Engineer: The target is a TnsA endonuclease N-terminal domain-containing protein from Pseudoalteromonas: MCLVESSLEYDACFHFEYSPKIKSFEAQPLGFMYEFEGKSNRYTPDFLLTNTSNKQQLIEIKPKYKTESSDFIARFTQKRKTAREELGIDLVLVTDAQICIEPMLDNLKLLHQYAGYQALTELQLTILNLLARYKKLRVGELTQLIKVTVGDIFSSICRLLTLGKISSDLSSKLSLDSLVWCDE
The starting design is an antibody Fv: VH: EVQLVQSGAEVKKPGESLKISCKGSGYTFTDHPLGWVRQMPGKGLEWMGYIFIEIGSTRYSEKFKVQVTISADKSISTAYLQWSSLKASDTAMYYCARVTPEKYTIIDFDVWGQGTLVTVSS VL: DIVMTQTPLSLSVTPGQPASISCRSSQSLKNPQGKNDLHWYLQKPGQSPQLLIYEASNRFSGVPDRFSGSGSGTDFTLKISRVEAEDVGVYYCMQTRELPGTFGQGTKVEIK

In silico complex, binder last:
Amino acid sequence: MCLVESSLEYDACFHFEYSPKIKSFEAQPLGFMYEFEGKSNRYTPDFLLTNTSNKQQLIEIKPKYKTESSDFIARFTQKRKTAREELGIDLVLVTDAQICIEPMLDNLKLLHQYAGYQALTELQLTILNLLARYKKLRVGELTQLIKVTVGDIFSSICRLLTLGKISSDLSSKLSLDSLVWCDE
Amino acid sequence: EVQLVQSGAEVKKPGESLKISCKGSGYTFTDHPLGWVRQMPGKGLEWMGYIFIEIGSTRYSEKFKVQVTISADKSISTAYLQWSSLKASDTAMYYCARVTPEKYTIIDFDVWGQGTLVTVSS
Amino acid sequence: DIVMTQTPLSLSVTPGQPASISCRSSQSLKNPQGKNDLHWYLQKPGQSPQLLIYEASNRFSGVPDRFSGSGSGTDFTLKISRVEAEDVGVYYCMQTRELPGTFGQGTKVEIK
Repeated sequence: MCLVESSLEYDACFHFEYSPKIKSFEAQPLGFMYEFEGKSNRYTPDFLLTNTSNKQQLIEIKPKYKTESSDFIARFTQKRKTAREELGIDLVLVTDAQICIEPMLDNLKLLHQYAGYQALTELQLTILNLLARYKKLRVGELTQLIKVTVGDIFSSICRLLTLGKISSDLSSKLSLDSLVWCDE
Repeated sequence: EVQLVQSGAEVKKPGESLKISCKGSGYTFTDHPLGWVRQMPGKGLEWMGYIFIEIGSTRYSEKFKVQVTISADKSISTAYLQWSSLKASDTAMYYCARVTPEKYTIIDFDVWGQGTLVTVSS
Repeated sequence: DIVMTQTPLSLSVTPGQPASISCRSSQSLKNPQGKNDLHWYLQKPGQSPQLLIYEASNRFSGVPDRFSGSGSGTDFTLKISRVEAEDVGVYYCMQTRELPGTFGQGTKVEIK
């Protein structure tokens, strides 16, 4: 499948939105001028990230195969130098090698289906109570402790993950074997 | 009728292995976690651990974690408490007890086995 | 571990009179649902324990209404409004707020 930059940018947003280390992100932030081969060029990075320590990074999204030419490397090196020297911000290259990681990306897209503000349900409060009691539970263990459908438990788990009320290892596919816990 | 029936009393020597059983009947065995509770002679109750029968996972009190193994055989509705090497200090009554999940409530230890007396002496 | 402390440890009661047993925890037993993870059991002489009260105040099926539980947070009480001969035994409170679940020392109730 041929990946285009807009598809990668779309997919990258899921990583930014649900990363606990990222406070906020902005698409197409204010650009800057850089010098390359004796000419002044305008450049707008794909994203500006602010982490939880209020440090910022500029992000360029590119398919990996397009980042391997000497022309790209030379041009990107100059953009990075300019960002550092004139803006005091690091410019970081992110490719499909970091974005298209499965099952992580599929899990993040699943969680996004539960985005939005809602009060916690009785079932979600019950899950939080059980996680306070047992510290960590597999989703399958929750089905043994709560007499409701597996589907209702799984959707509640997805909602609690999306809200940041519980955690799981999203590098593995979310399933009945997934371990969930409360962060402090 | 919901029942938990435990295996009979055991007299053992230090260093011997032992596996005692708890058989559930009158309910769907795999729908209910099962706990083990120790009562030393003339003493109170101590929680030892749970097993989540359907998936086979266990939780142990730190005191008992390396001393016993909790397991189950779903096909015969039976849970087990097992020692690889008994000590005289393991002399006690051992109970199994059922956990019953309701919709938003857990009823801990609503049904108890009759107990298995384990005596470990030279 | 949460420490559960029962008082008194022994109680002699005239038949037909009330009895009251206290249970205190080293930490709050109130859970995220707003319920208290405190339960009461009776072990009659020569028998296994039996559940009386779950979640501080809910009477288990088949338990006579002379048994009642109350309390919240760290202080809980089991009351027997009118003690009968069959109520003799050792009463235990237990918390399930966190693992390991822990029991009180027990309160032995006798008829005088």
How does it sit?

Analyst: All structures and binding outcomes here are computed predictions, not measurements. Numbering is sequential along each chain; binder residues are marked VH or VL, and unmarked residues are the target's.

The Fv covers a largely helical patch. CDR-H2 lies over Y134, E141, Q144 and L145, with VH R59 salt-bridged to E141. CDR-H3 reaches from E122 to V148, and its VH D108 pairs with R133. CDR-L1 meets the helix around T126 and N129, while CDR-L3 rests against R133 and Y134.

Engineer: The first round is VH I106->P, in CDR-H3, where isoleucine leans on L130 and L145. What happens?

Analyst: Predicted affinity is higher, and this becomes the working design. Proline keeps both leucine contacts. Elsewhere, VH P33 now meets Q144, VH I55 meets G140 and VH P101 meets I146, though VH Y104 leaves L123. Proline restricts the backbone, which may hold the loop in a shape that fits.

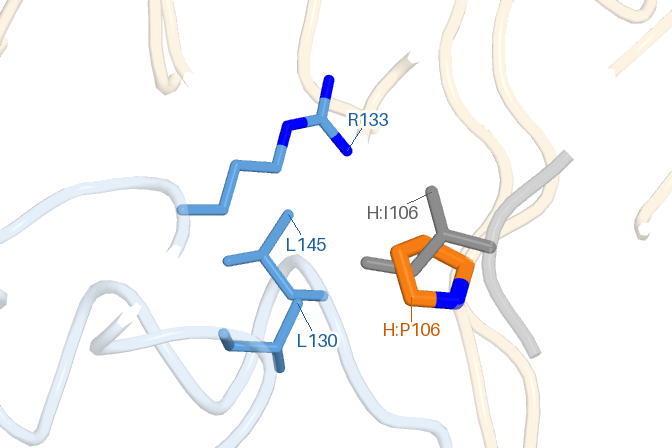
VH I106->P, with the old side chain gray, the new one orange, and target residues L130, R133 and L145 blue. Each close-up shows one of several predicted models, with close polar atoms joined by dashes; the text goes by what most predictions agree on, which may be fewer bonds.

Engineer: What about VH Y50->R? This CDR-H2 tyrosine hydrogen-bonds to R133 and lies against it and Y134.

Analyst: Predicted affinity is about the same, so tyrosine stays. Arginine hydrogen-bonds to Y134 but brings a positive charge close to R133, and the gain and cost may cancel.

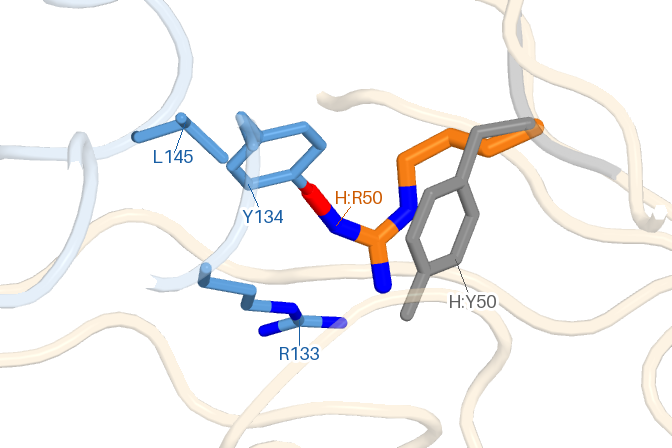
VH Y50->R beside target R133, Y134 and L145.

Engineer: Next, VH P101->Y comes with VL Q33->N. The CDR-H3 proline runs along Q144 through K147; the CDR-L1 glutamine hydrogen-bonds to E122 and T126 and touches L125.

Analyst: Predicted affinity is far lower, and neither is kept. The variant has no reliable pose, so its contacts cannot explain the drop. Tyrosine might be too bulky there, but this round alone cannot separate the substitutions.

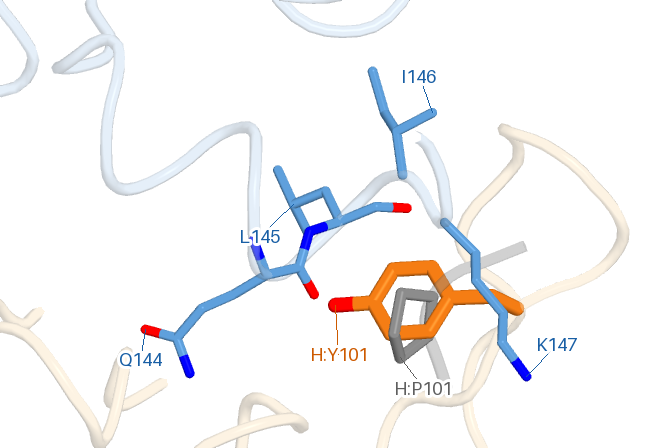
VH P101->Y laid onto the earlier design's pose, with target Q144, L145, I146 and K147.

Engineer: And VL Q33->N alone, shortening the side chain that reaches E122, L125 and T126?

Analyst: That leaves predicted affinity essentially unchanged, and glutamine stays. Asparagine only grazes L125, T126 and N129, so the lost hydrogen bonds seem dispensable. This points to VH P101->Y as the likelier cause of the previous drop.

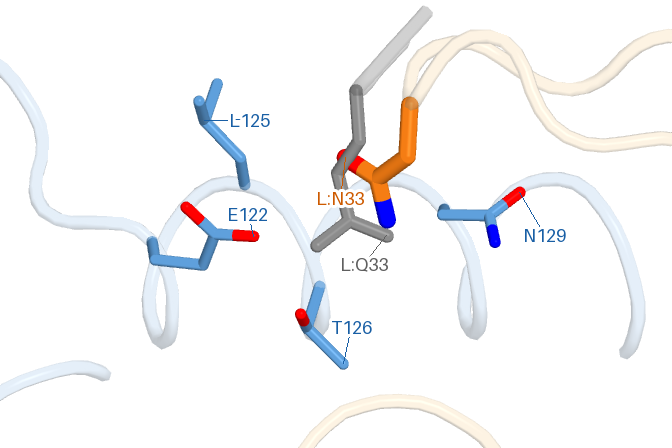
VL Q33->N near target E122, L125, T126 and N129.

Engineer: Take VH P33->Y with VL K35->N. The CDR-H1 proline touches Q144, and the CDR-L1 lysine has no lasting target contact.

Analyst: The pair has lower predicted affinity and is dropped. Its placement on the target is uncertain. A large ring could crowd Q144, but neither substitution is isolated.

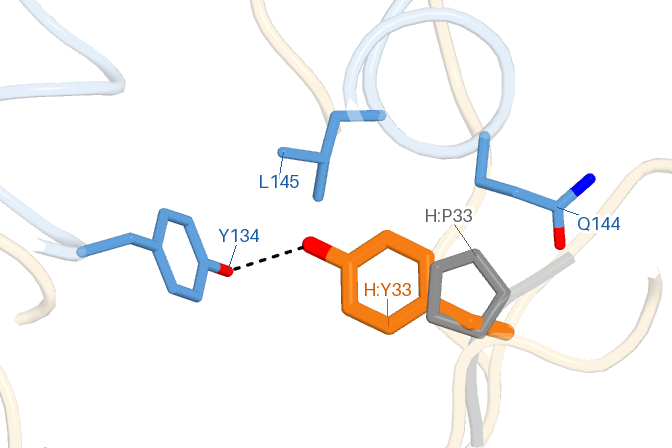
VH P33->Y with target Y134, Q144 and L145.

Engineer: VH F52->Y adds a hydroxyl to the CDR-H2 ring that sits among Y134, E141, Q144 and L145. How does it fare?

Analyst: Predicted affinity is lower, so phenylalanine remains. Tyrosine loses the Y134 contact. VH R59 gains a hydrogen bond to the Y134 backbone, but those from VH Y50 to R133 and VH Y104 to T126 disappear. The hydroxyl probably fits poorly in this partly hydrophobic spot and shifts its neighbours.

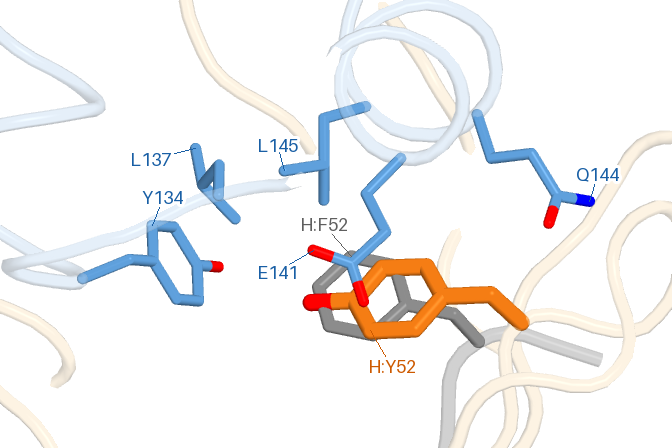
VH F52->Y among target Y134, L137, E141, Q144 and L145.

Engineer: In CDR-L3, VL L99->H replaces a leucine that rests on R133 and Y134 and shares a backbone hydrogen bond with R133.

Analyst: There is little change in predicted affinity, and leucine is retained. Histidine keeps the backbone bond but loses the packing, and VH F52 parts from Y134. The backbone may matter more than the side chain here.

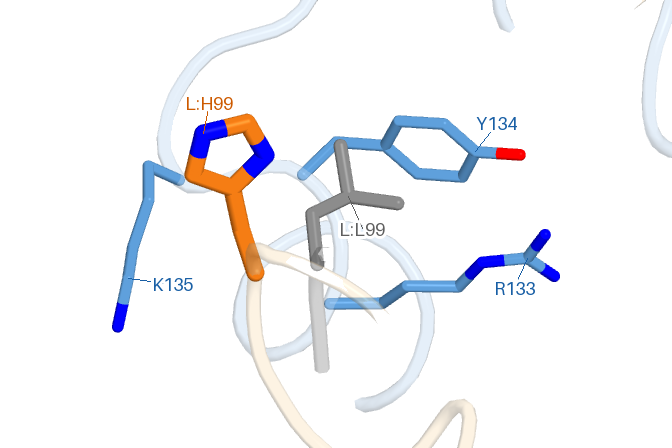
VL L99->H beside target R133, Y134 and K135.

Engineer: What does VL Q33->L do, given glutamine's hydrogen bonds to E122 and T126?

Analyst: Predicted affinity holds level, so the working design stands. Leucine still lies against L125 and T126, while VH Y104 gains a hydrogen bond to E122 and VL R97 one to the N129 backbone. These may compensate, though asparagine's result suggests the position is simply tolerant.

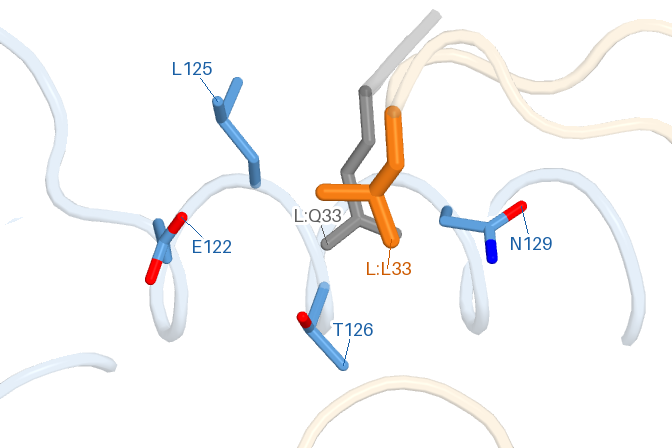
VL Q33->L with target E122, L125, T126 and N129.

Engineer: And VL D37->H, at a CDR-L1 aspartate that just brushes N129?

Analyst: Predicted affinity is similar, and aspartate stays. Histidine finds no stable partner on the target. VL P32 loses contact with N129 and VL Q33 its bond to T126, apparently at little cost.

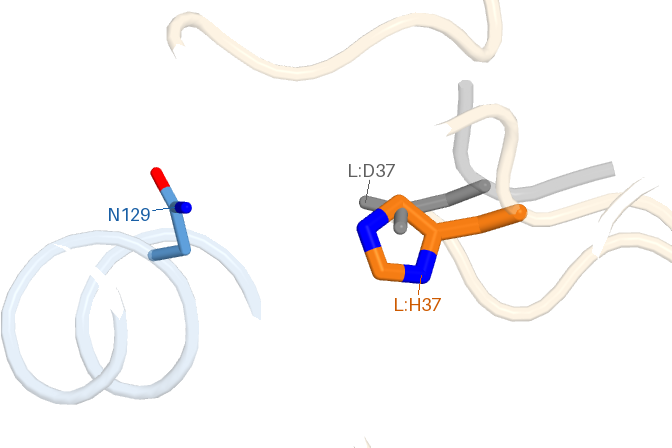
VL D37->H near target N129.

Engineer: This round combines VH E54->R and VH I55->M in CDR-H2. Glutamate touches Q144 and bonds to it through the backbone; isoleucine covers G140 and E141.

Analyst: Together they give higher predicted affinity, and both enter the working design. Arginine keeps the Q144 contacts and adds a hydrogen bond to T143. Methionine extends the packing to R138 and makes a backbone bond to Q144. Longer side chains plausibly reach more surface, though the credit cannot be divided.

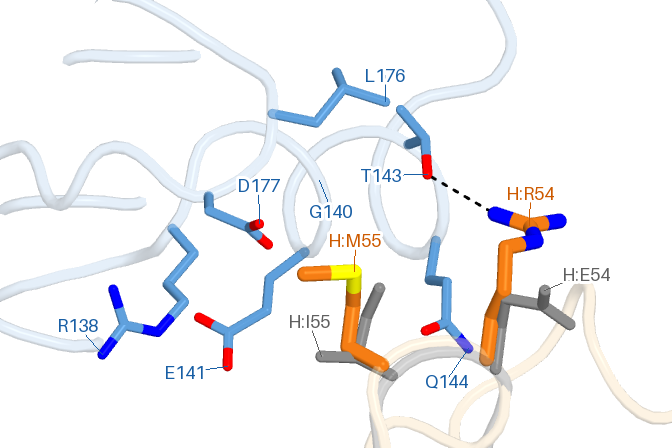
VH E54->R and VH I55->M, with target residues including R138, G140, E141, T143 and Q144.

Engineer: Now VH F52->V with VH Y104->N. The phenylalanine contacts Y134, E141, Q144 and L145; the CDR-H3 tyrosine touches E122 and makes a backbone bond to T126.

Analyst: Predicted affinity is much lower, and both are discarded. Valine reaches only Q144, and asparagine keeps only the backbone bond. VH R54 also lets go of T143, and VH P106 of L145. Removing both rings probably leaves gaps, but each one's share is unknown.

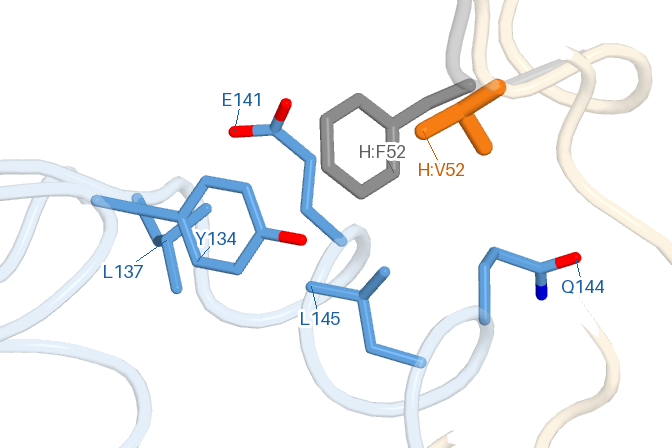
VH F52->V among target Y134, L137, E141, Q144 and L145.

Engineer: How about VL R97->L, where the CDR-L3 arginine hydrogen-bonds to N129?

Analyst: Predicted affinity hardly moves, so arginine remains. Leucine loses that bond and only skims R133, suggesting the bond contributes little.

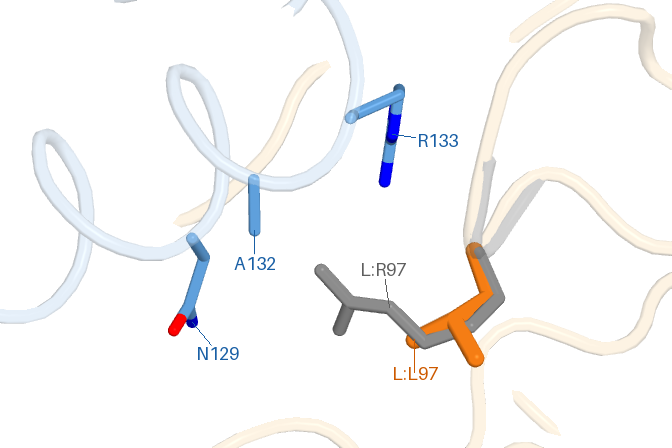
VL R97->L near target N129, A132 and R133.

Engineer: Consider VH M55->E with VH P106->I. Methionine spans R138, G140 and E141, with a backbone bond to Q144; proline sits against L130 and L145.

Analyst: This variant comes out lower in predicted affinity and is set aside. Glutamate loses R138 and the Q144 bond, and VH T30, VH P33 and VH F52 also lose contacts with Q144. Isoleucine still touches both leucines, but restoring it probably undoes the earlier gain. Repulsion between the new glutamate and E141 may contribute too.

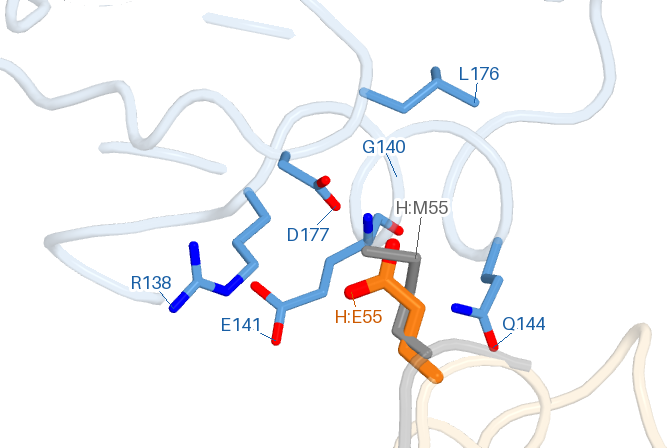
VH M55->E, with target residues including R138, G140, E141 and Q144.

Engineer: VL P32->L changes a CDR-L1 proline that rests on N129. What follows?

Analyst: Higher predicted affinity, so leucine is carried forward. It contacts both L128 and N129 and forms a backbone hydrogen bond to N129. VL Q33 gains bonds to N129 and the E122 backbone, while VL R97 loses its bond to N129. Leucine offers more hydrophobic reach and a backbone NH that proline lacks, and either could help.

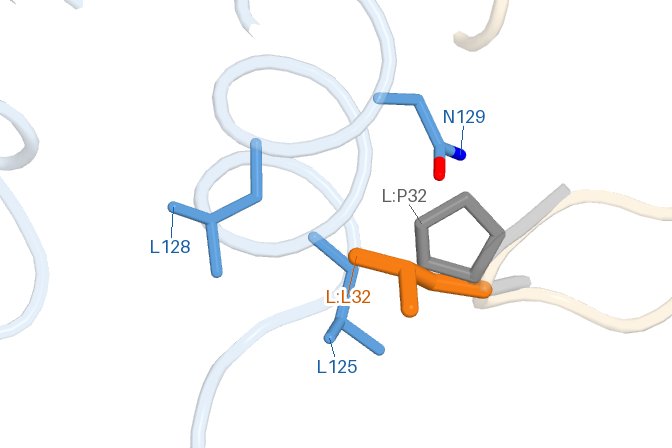
VL P32->L beside target L125, L128 and N129.

Engineer: Then VH I53->T with VL G101->P. The CDR-H2 isoleucine makes a backbone bond to Q144; the CDR-L3 glycine has no persistent target contact.

Analyst: Predicted affinity is higher, and the working design takes both. Threonine keeps the backbone bond and adds a side-chain hydrogen bond to Q144. VH M55 now reaches D177, while VL L99 stops packing against R133. Proline makes no lasting contact either, but may stiffen its loop, so either substitution could be responsible.

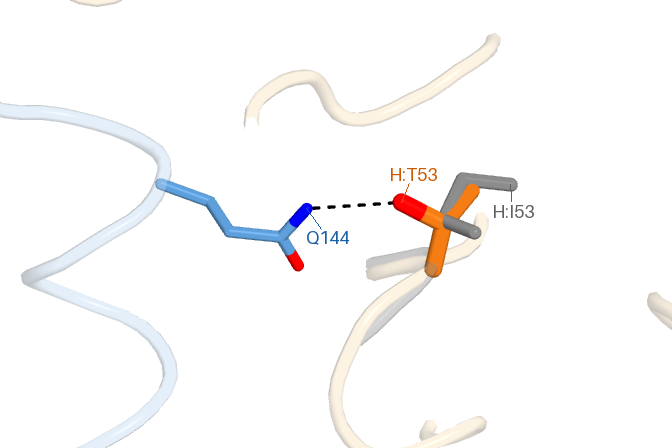
VH I53->T beside target Q144.

Engineer: What of VL E98->D, at a CDR-L3 glutamate in faint contact with R133?

Analyst: Predicted affinity is comparable, and glutamate is kept. Aspartate forms a salt bridge with K135, but the cost of shedding water from both charges may offset it.

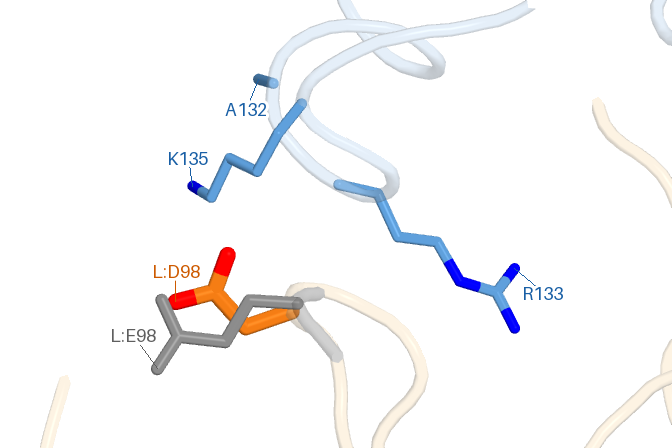
VL E98->D near target A132, R133 and K135.

Engineer: And VH D108->R, at the CDR-H3 aspartate salt-bridged to R133?

Analyst: Predicted affinity is far lower, so aspartate stays. Arginine has no stable target contact, VH Y50 and VL T96 lose contacts with R133, and VH P101 leaves Q144. VL D37 pairs with R133 instead and VH I107 meets L130 and Y134, without making up the loss. The likely cause is replacing R133's partner with a like charge.

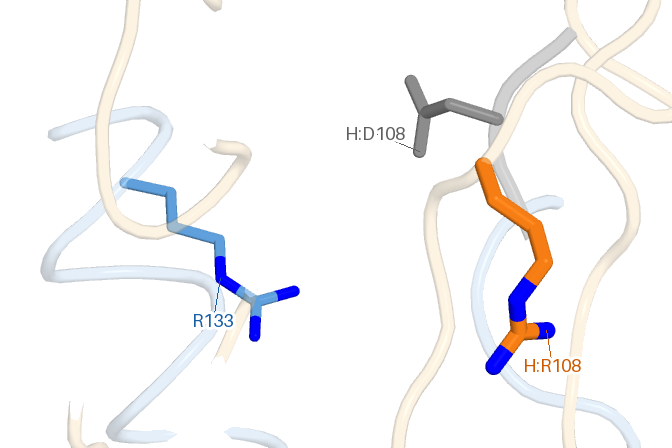
VH D108->R beside target R133.

Engineer: Which design is best overall?

Analyst: The one carrying VH I53->T, VH E54->R, VH I55->M, VH I106->P, VL P32->L and VL G101->P. Its predicted affinity is far higher than the starting design's, and its interface is modelled with confidence: VH: EVQLVQSGAEVKKPGESLKISCKGSGYTFTDHPLGWVRQMPGKGLEWMGYIFTRMGSTRYSEKFKVQVTISADKSISTAYLQWSSLKASDTAMYYCARVTPEKYTPIDFDVWGQGTLVTVSS VL: DIVMTQTPLSLSVTPGQPASISCRSSQSLKNLQGKNDLHWYLQKPGQSPQLLIYEASNRFSGVPDRFSGSGSGTDFTLKISRVEAEDVGVYYCMQTRELPPTFGQGTKVEIK

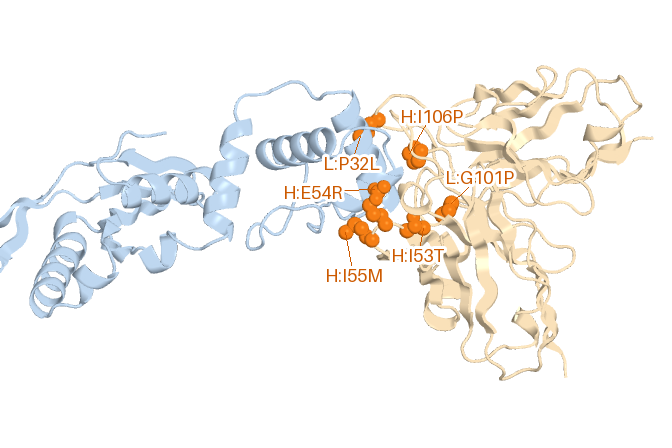
The final complex, with the target pale blue, the binder pale orange and side chains that differ from the start as orange spheres.

Engineer: So what does this target want from a binder?

Analyst: The predictions favor an acidic side chain at VH 108 facing R133, phenylalanine at VH 52 between Y134 and L145, and proline at VH 106 against L130 and L145. Around Q144, they favor compact prolines at VH 33 and VH 101, hydrogen-bonding side chains at VH 53 and VH 54, and a long, uncharged one at VH 55, although that evidence comes from paired substitutions. At VL 32 they favor leucine, which reaches L128 and frees the backbone to bond with N129.

They disfavor a positive charge at VH 108 and a hydroxyl on the VH 52 ring, and probably also bulky replacements for the prolines beside Q144. Shrinking the aromatics at VH 52 and VH 104 together is costly. VH 50 and VL 33, 37, 97, 98 and 99 tolerate the substitutions tried without benefit, so a new hydrogen bond or salt bridge does not by itself mean higher predicted affinity.